# A nanobody against a ribbon-helix-helix protein

The nanobody covered a largely helical surface of its target, a ribbon-helix-helix domain-containing protein from Alphaproteobacteria. Two helical stretches supplied a hydrophobic patch, bordered by polar side chains and a connecting loop. Nothing was measured in the laboratory: all structures and effects on binding were computed.

Target sequence: MLNLDDAKLEKHSVTIAGHRTSISLEKGFWRHLRRLAKEQDLSMNELVRLIDEARTGSLSGALRAFVLQSLEKAQ

Starting nanobody: EVQLVESGGGLVQPGGSLTLSCAASGSIRKFFVMAWYRQAPGKKRELVAEIEIIGSPNYMDSVKGRFTISRDNAKNSVYLQMNSLRAEDTAVYYCAAQKLTDEGLSPPHWGQGTLVTVSS

A model of the two together, with the target as the first chain:
């Protein structure tokens, strides 16, 4: 179902390797990132750091791809 | 460009064990997924096991409970512990690595392969 609230862009600050980074993602992606971090017993900072190390391209793009990959695997 | 080098293959009797190693020329933290594939003569290359940087490992059905994939980020290595080997496990085993892109997973970087032969 379309949820227009999930499409709202939100900016959150995270710490990666001792540096603060601002990330803008749609609210729905933040919700799934929080769920995935909890499932793996990781903080948001730890989850983002792991993706940041394993990406090519933008951090926001990689985080979106991670969420989509995880949802597709659940099917 | 990263190089992946497999080792540990060889000849083993049915019911035996082997440990395959995949050494990377650089940090494996830069890969989202590391995997082992195998290819038997006349057959397609098939996924055996994979391990993502986040989440639990996945295995093909025929190796579940017998094979274990693990990664050691400090040694930039990935392992495949193979127990209770059967003749059907005979194949060339390949290490593969993929990064996370904006569109999903990158094309794999492949190793050269290591031969495992399970024979009486």
């Amino acid at each position: 179902m379309l949820n227009l609230d999930d499409a709202k862009l939100e900016k959150h600050s995270v710490t990666i390797a001792g540096h603060r980074t601002s990330i803008s993602l749609e609210k729905g992606f933040w919700r799934h990132l929080r769920r995935l971090a909890k499932e793996q017993d990781l903080s948001m900072n730890e989850l983002v750091r792991l993706i940041d190390e394993a990406r090519t391209g933008s951090l926001s793009g990689a985080l979106r791809a991670f969420v989509l990959q995880s949802l597709e695997k659940a099917q | 460009e990263v190089q992946l080098v497999e080792s540990g293959g060889g000849l083993v009797q049915p019911g035996g064990s082997l440990t395959l190693s995949c050494a990377a020329s650089g940090s494996i933290r830069k890969f989202f997924v590391m995997a082992w594939y195998r290819q038997a003569p006349g057959k397609k290359r098939e996924l055996v096991a994979e391990i993502e940087i986040i989440g639990s490992p996945n295995y093909m059905d025929s190796v579940k409970g017998r094979f274990t994939i693990s990664r050691d980020n400090a040694k930039n290595s990935v392992y495949l512990q193979m127990n209770s080997l059967r003749a059907e496990d005979t194949a060339v085993y390949y290490c593969a690595a993929q990064k996370l892109t904006d569109e999903g997973l990158s094309p794999p970087h492949w190793g050269q392969g290591t031969l495992v032969t399970v024979s009486s």

Numbering runs sequentially along each chain, not by an antibody scheme, and residues belong to the nanobody unless marked as the target's.

In the starting model, F32 of CDR1, I53 and I54 of CDR2, and L100 of CDR3 covered the patch around target L50, I51 and F66. E50 and E52 paired with target K73. Each mutant was compared with the parent, the best design up to that point.

## The hydrophobic patch

F32Y was predicted to be neutral and was not kept. Tyrosine lay against target I51 and F66 as phenylalanine had, so the added hydroxyl brought no evident advantage.

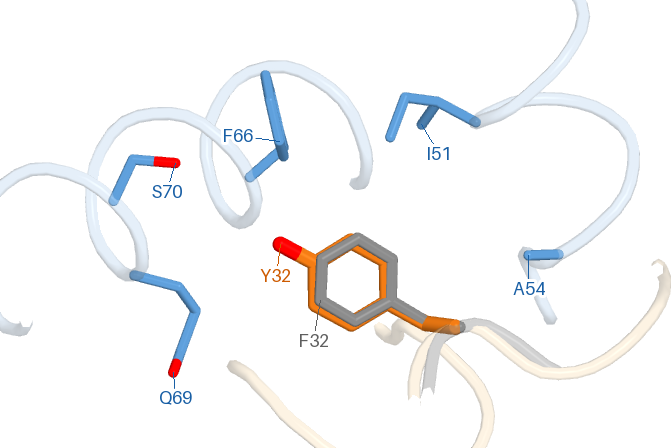
F32Y is shown with the old side chain in gray, the new one in orange, and target residues including I51, F66 and Q69 in blue. Only one of the repeated predictions is pictured each time, with dashes for its possible hydrogen bonds; some don't hold up in repeat predictions, and the text doesn't count them.

R29Y/L100Q was predicted to weaken binding greatly. In the parent, R29 of CDR1 rested on target E53, while L100 sat among target I51, A62, A65 and F66 and formed backbone hydrogen bonds with target A54 and T56. The mutant could not be placed reliably on the target. Burying a polar amide in that nonpolar pocket was a plausible cost, although R29Y may have contributed.

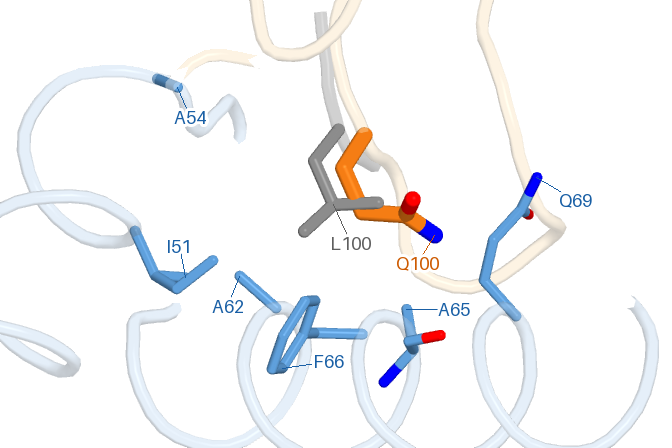
L100Q is overlaid on the parent's pose, among target I51, A62, A65 and F66.

For G55E/L100F, the predicted effect was strongly deleterious, and no dependable complex emerged. The backbone of G55 had hydrogen-bonded to target Q40, and glutamate added charge and restricted this part of CDR2. Phenylalanine kept position 100 hydrophobic but may have been too bulky for the pocket. Either change could have been responsible.

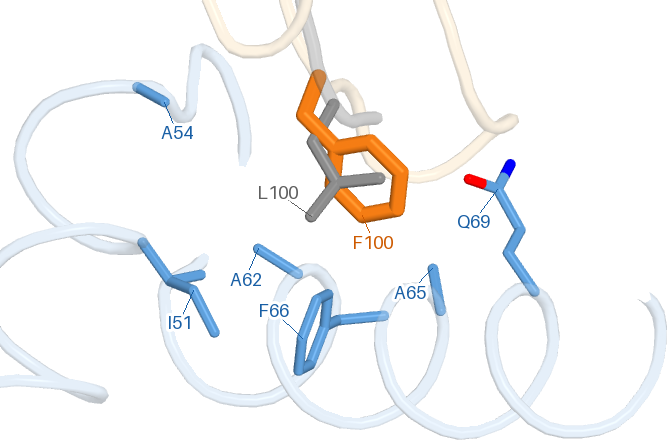
L100F is shown among target I51, A62, A65 and F66.

## The polar border

E50Y/E52Q was predicted to be harmful. Both CDR2 glutamates had formed salt bridges with target K73. Afterwards Y50 and N58 lay against that lysine, while Q52 only grazed target F66, Q69 and K73. The new packing apparently did not make up for the lost charge pairing.

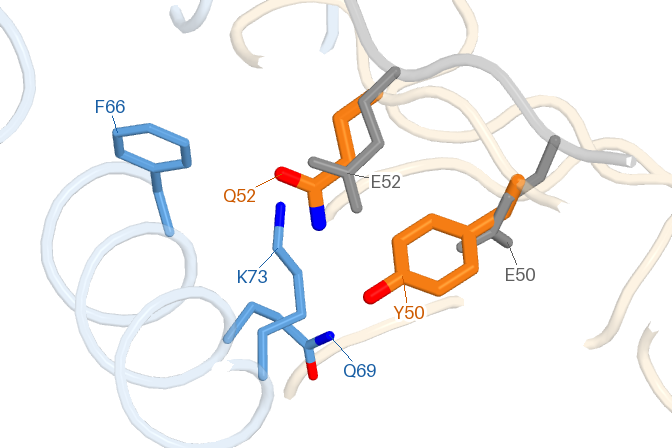
E50Y and E52Q are shown with target F66, Q69 and K73.

The CDR3 change T101R was predicted to weaken binding. Threonine had made only glancing contact with target T56 and A65, yet the mutant's placement was uncertain. A long, charged side chain may have been hard to accommodate beside L100, but the contacts did not establish a cause.

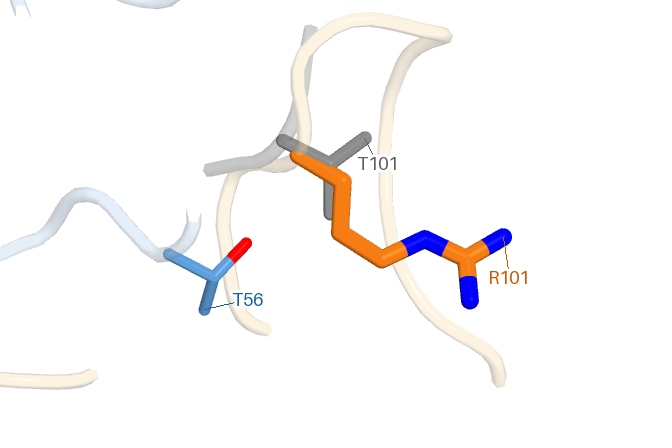
T101R is shown beside target T56.

## CDR2 and CDR3 against the helices

I54L/G55A was predicted to be deleterious. I54 had touched target Q40, L42, L50, I51 and F66. Leucine kept target Q40 and F66 and reached target L47 but lost the rest, and A55 lacked glycine's backbone bond to target Q40. Altered branching, reduced backbone freedom or both may have spoiled the loop's fit.

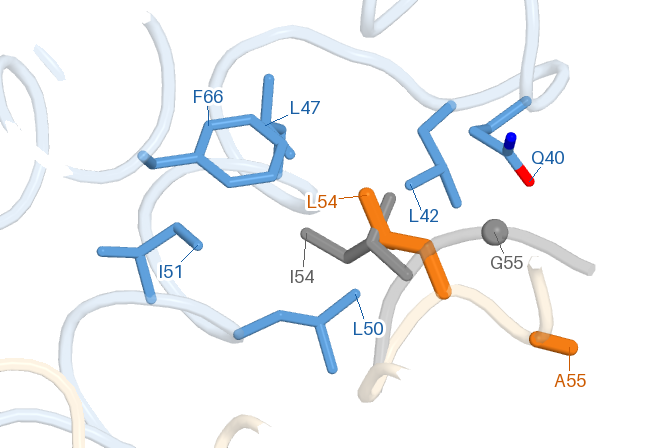
I54L and G55A are shown with target Q40, L42, L47, L50, I51 and F66.

A large loss of binding was predicted for I54L/D102G, which had no reliable bound position. Besides reshaping the side chain on the hydrophobic patch, it removed the aspartate that lay against target G61. Glycine may also have loosened CDR3, though the two changes were not separated.

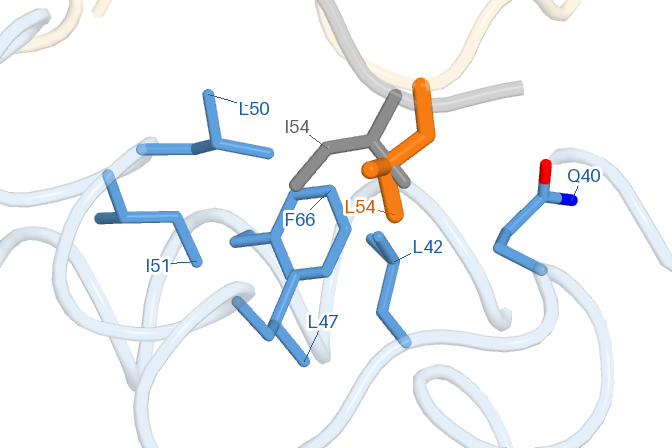
I54L is shown near target Q40, L42, L50, I51 and F66.

L100T alone was predicted to be very harmful, leaving the complex poorly defined. Threonine is shorter than leucine, polar and branched close to the backbone, so it probably could not fill the space between target I51, A62, A65 and F66. The starting design remained the parent.

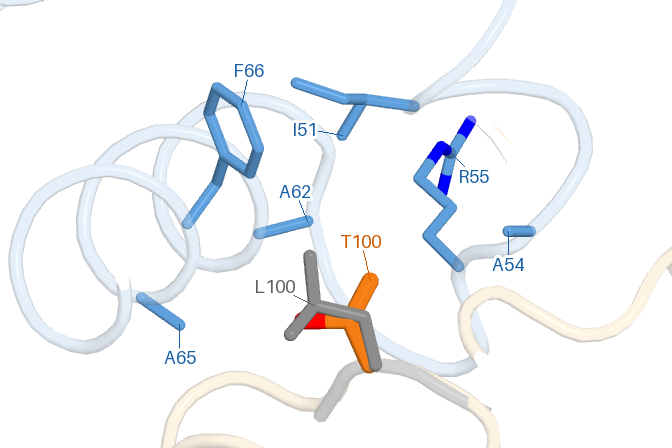
L100T is shown among target I51, A54, A62, A65 and F66.

## The periphery

N58D/P107F was predicted to be beneficial and became the parent. Position 58 in CDR2 only brushed target K73 before and after, and position 107 in CDR3 made no lasting target contact in either form. Aspartate may have added attraction to the lysine, or phenylalanine may have altered the loop, but the contacts did not explain the gain.

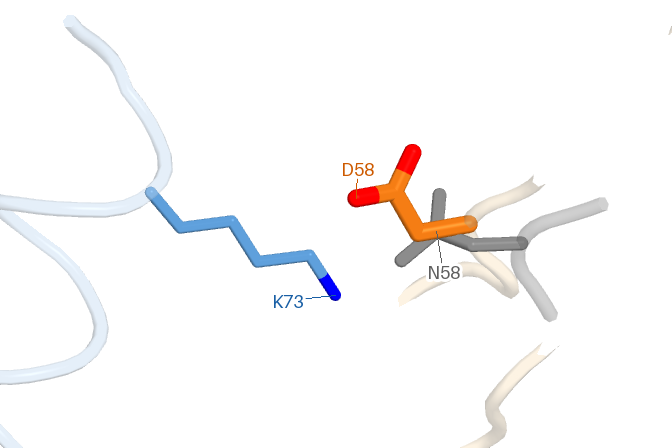
N58D is shown near target K73.

F31I in CDR1 was predicted to be harmless but no improvement, and was not carried forward. The faint contact of F31 with target A54 disappeared, and F32 and I53 lost their packing against target I51. R29 left target E53 and hydrogen-bonded to the backbone of target D52 and R55, though this brought it near the latter's positive charge. Gains and losses seemed to cancel.

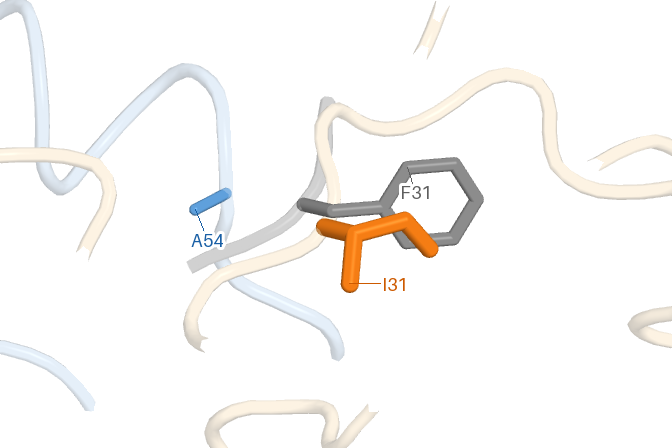
F31I is shown beside target A54.

## The patch and its edges

I53M/D102N was predicted to weaken binding sharply, and its pose was unresolved. In this parent, I53 lay against target L50 and I51, while D102 touched target G61 and hydrogen-bonded to the backbone of target S58. Flexible methionine might have packed less snugly, and neutral asparagine might have been a poorer partner for that backbone. Neither change was tested alone.

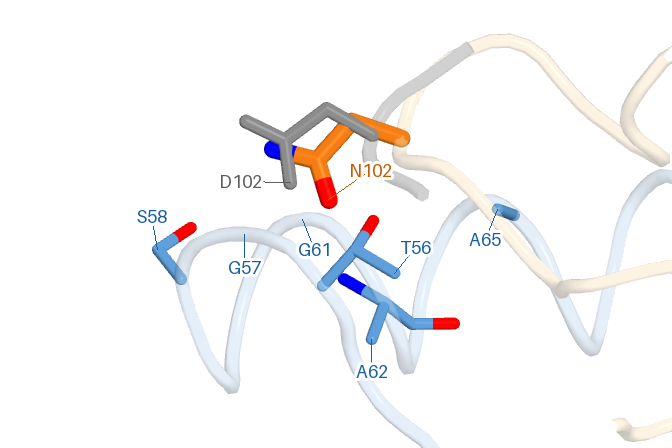
D102N is shown with target T56, G57, S58 and G61.

F32Y, now made in the N58D/P107F parent, was predicted to be harmful. The ring still met target I51 and F66, so the contacts offered no explanation. Since the same change had been neutral earlier, tolerance of the hydroxyl may have depended on the rest of the sequence.

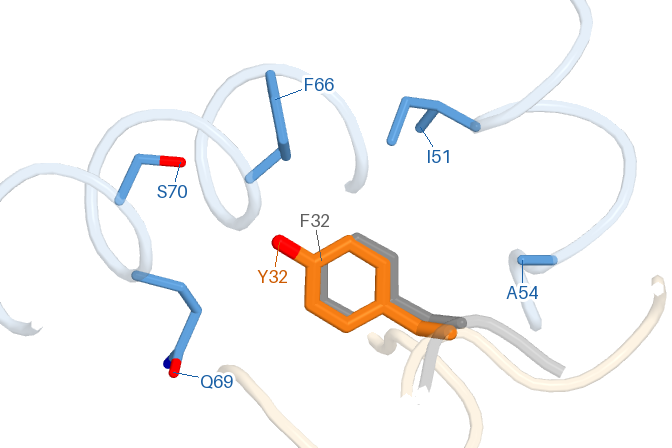
F32Y is shown with target I51, F66, Q69 and S70.

## The target's connecting loop

K99H/L105Q was predicted to be strongly deleterious. In the parent's CDR3, K99 had rested on target T56 and L105 had lightly touched target Q69. The mutant had no trustworthy pose. Histidine may have fitted the target loop poorly, or glutamine may have removed useful nonpolar surface.

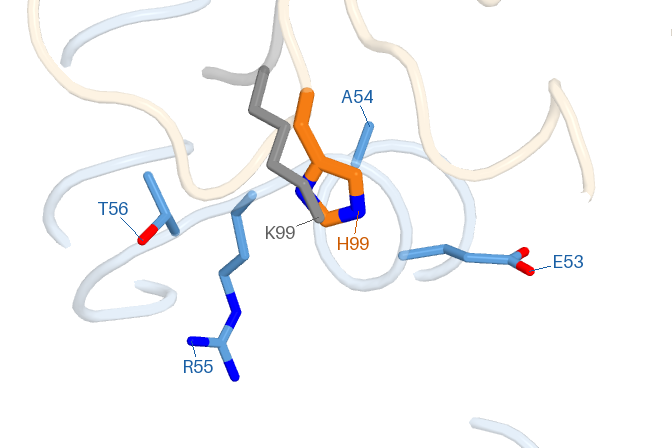
K99H is overlaid on the parent's pose, beside target E53, A54, R55 and T56.

P57T/K99Y was predicted to strengthen binding greatly, and both changes were kept. Tyrosine took over lysine's contact with target T56, while position 57 in CDR2 still had no steady partner on the target. R29 moved from target E53 to target R55, packing against it and bonding to its backbone, and K30 gained a backbone hydrogen bond with target E53. I53 and I54 lost contact with target I51. The broad aromatic ring may have seated the nanobody better along the loop, although removing the proline could also have mattered.

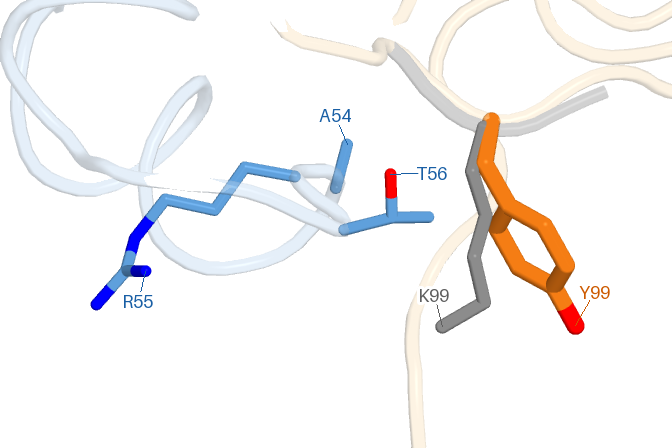
K99Y is shown with target A54, R55 and T56.

K30P in CDR1 was predicted to weaken binding and was discarded. Proline still touched target E53, but the backbone hydrogen bond was gone, consistent with its constrained ring and lack of an amide hydrogen. Packing was also lost between R29 and target R55, F32 and target I51, and I54 and target L42. New hydrogen bonds from the backbone of S56 to target Q40 and of L100 to target T56 apparently did not compensate.

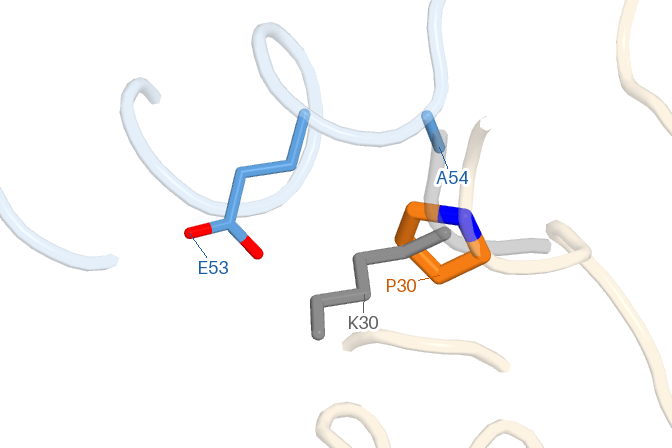
K30P is shown beside target E53 and A54.

## CDR3 along the helical face

L105P was predicted to be helpful and joined the parent. Both leucine and proline lay against target Q69, so no new contact accounted for the gain. Proline may have stiffened CDR3 in a shape suited to the target.

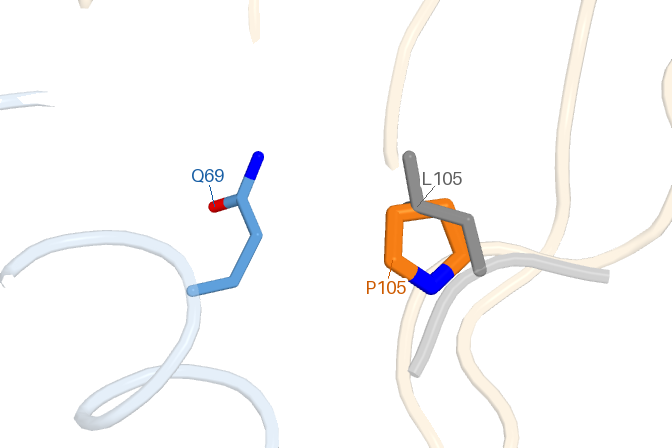
L105P is shown against target Q69.

F31Y/L100F was predicted to be severely harmful and gave no convincing complex. F31 had only skimmed target A54, whereas L100 had sat between target I51, A62 and F66, with backbone bonds to target A54 and T56. Crowding of that pocket was the likelier cause, although L100F was never examined alone.

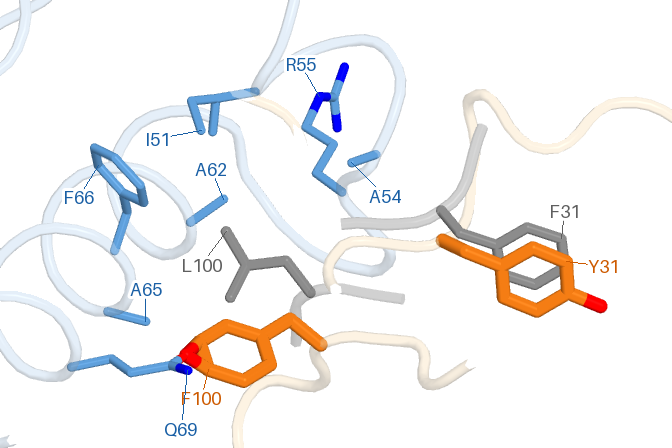
F31Y and L100F are shown with target I51, A54, A62, A65 and F66.

## The whole interface

The best design carried P57T/N58D/K99Y/L105P/P107F. It was predicted to bind far better than the starting nanobody, with a confidently modelled interface.

Final nanobody: EVQLVESGGGLVQPGGSLTLSCAASGSIRKFFVMAWYRQAPGKKRELVAEIEIIGSTDYMDSVKGRFTISRDNAKNSVYLQMNSLRAEDTAVYYCAAQYLTDEGPSFPHWGQGTLVTVSS

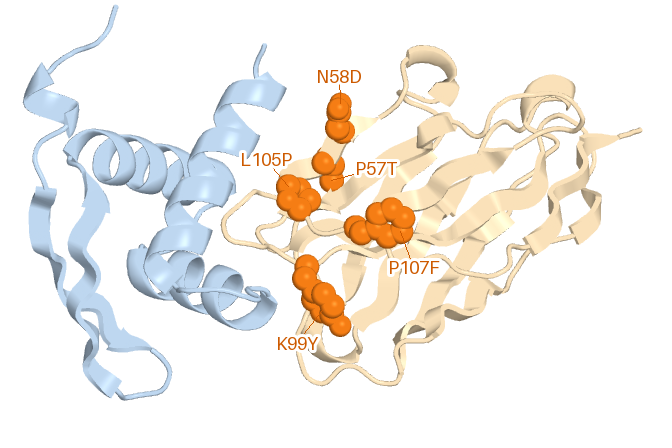
The final complex is shown with the target in pale blue, the nanobody in pale orange, and side chains that differ from the start as orange spheres.

On the hydrophobic patch, the predictions favored leucine at position 100, its side chain against target I51, A62 and F66 and its backbone bonded to target A54 and T56. Phenylalanine at 32 and isoleucines at 53 and 54 completed the cover. At the border they favored glutamates at 50 and 52 for target K73, and aspartate at 102 near target S58. Along the connecting loop, the preferred design had Y99 on target T56, with R29 and K30 hydrogen-bonded to the target's backbone. Proline suited position 105 beside target Q69, while T57, D58, Y99 and F107 were supported only in pairs.

Above all, the predictions argued against replacing L100 with a polar, shorter or aromatic residue. They also disfavored proline at 30, arginine at 101, tyrosine at 32 in the improved background, and paired changes that removed the acidic contacts or reshaped CDR2 at positions 53 to 55.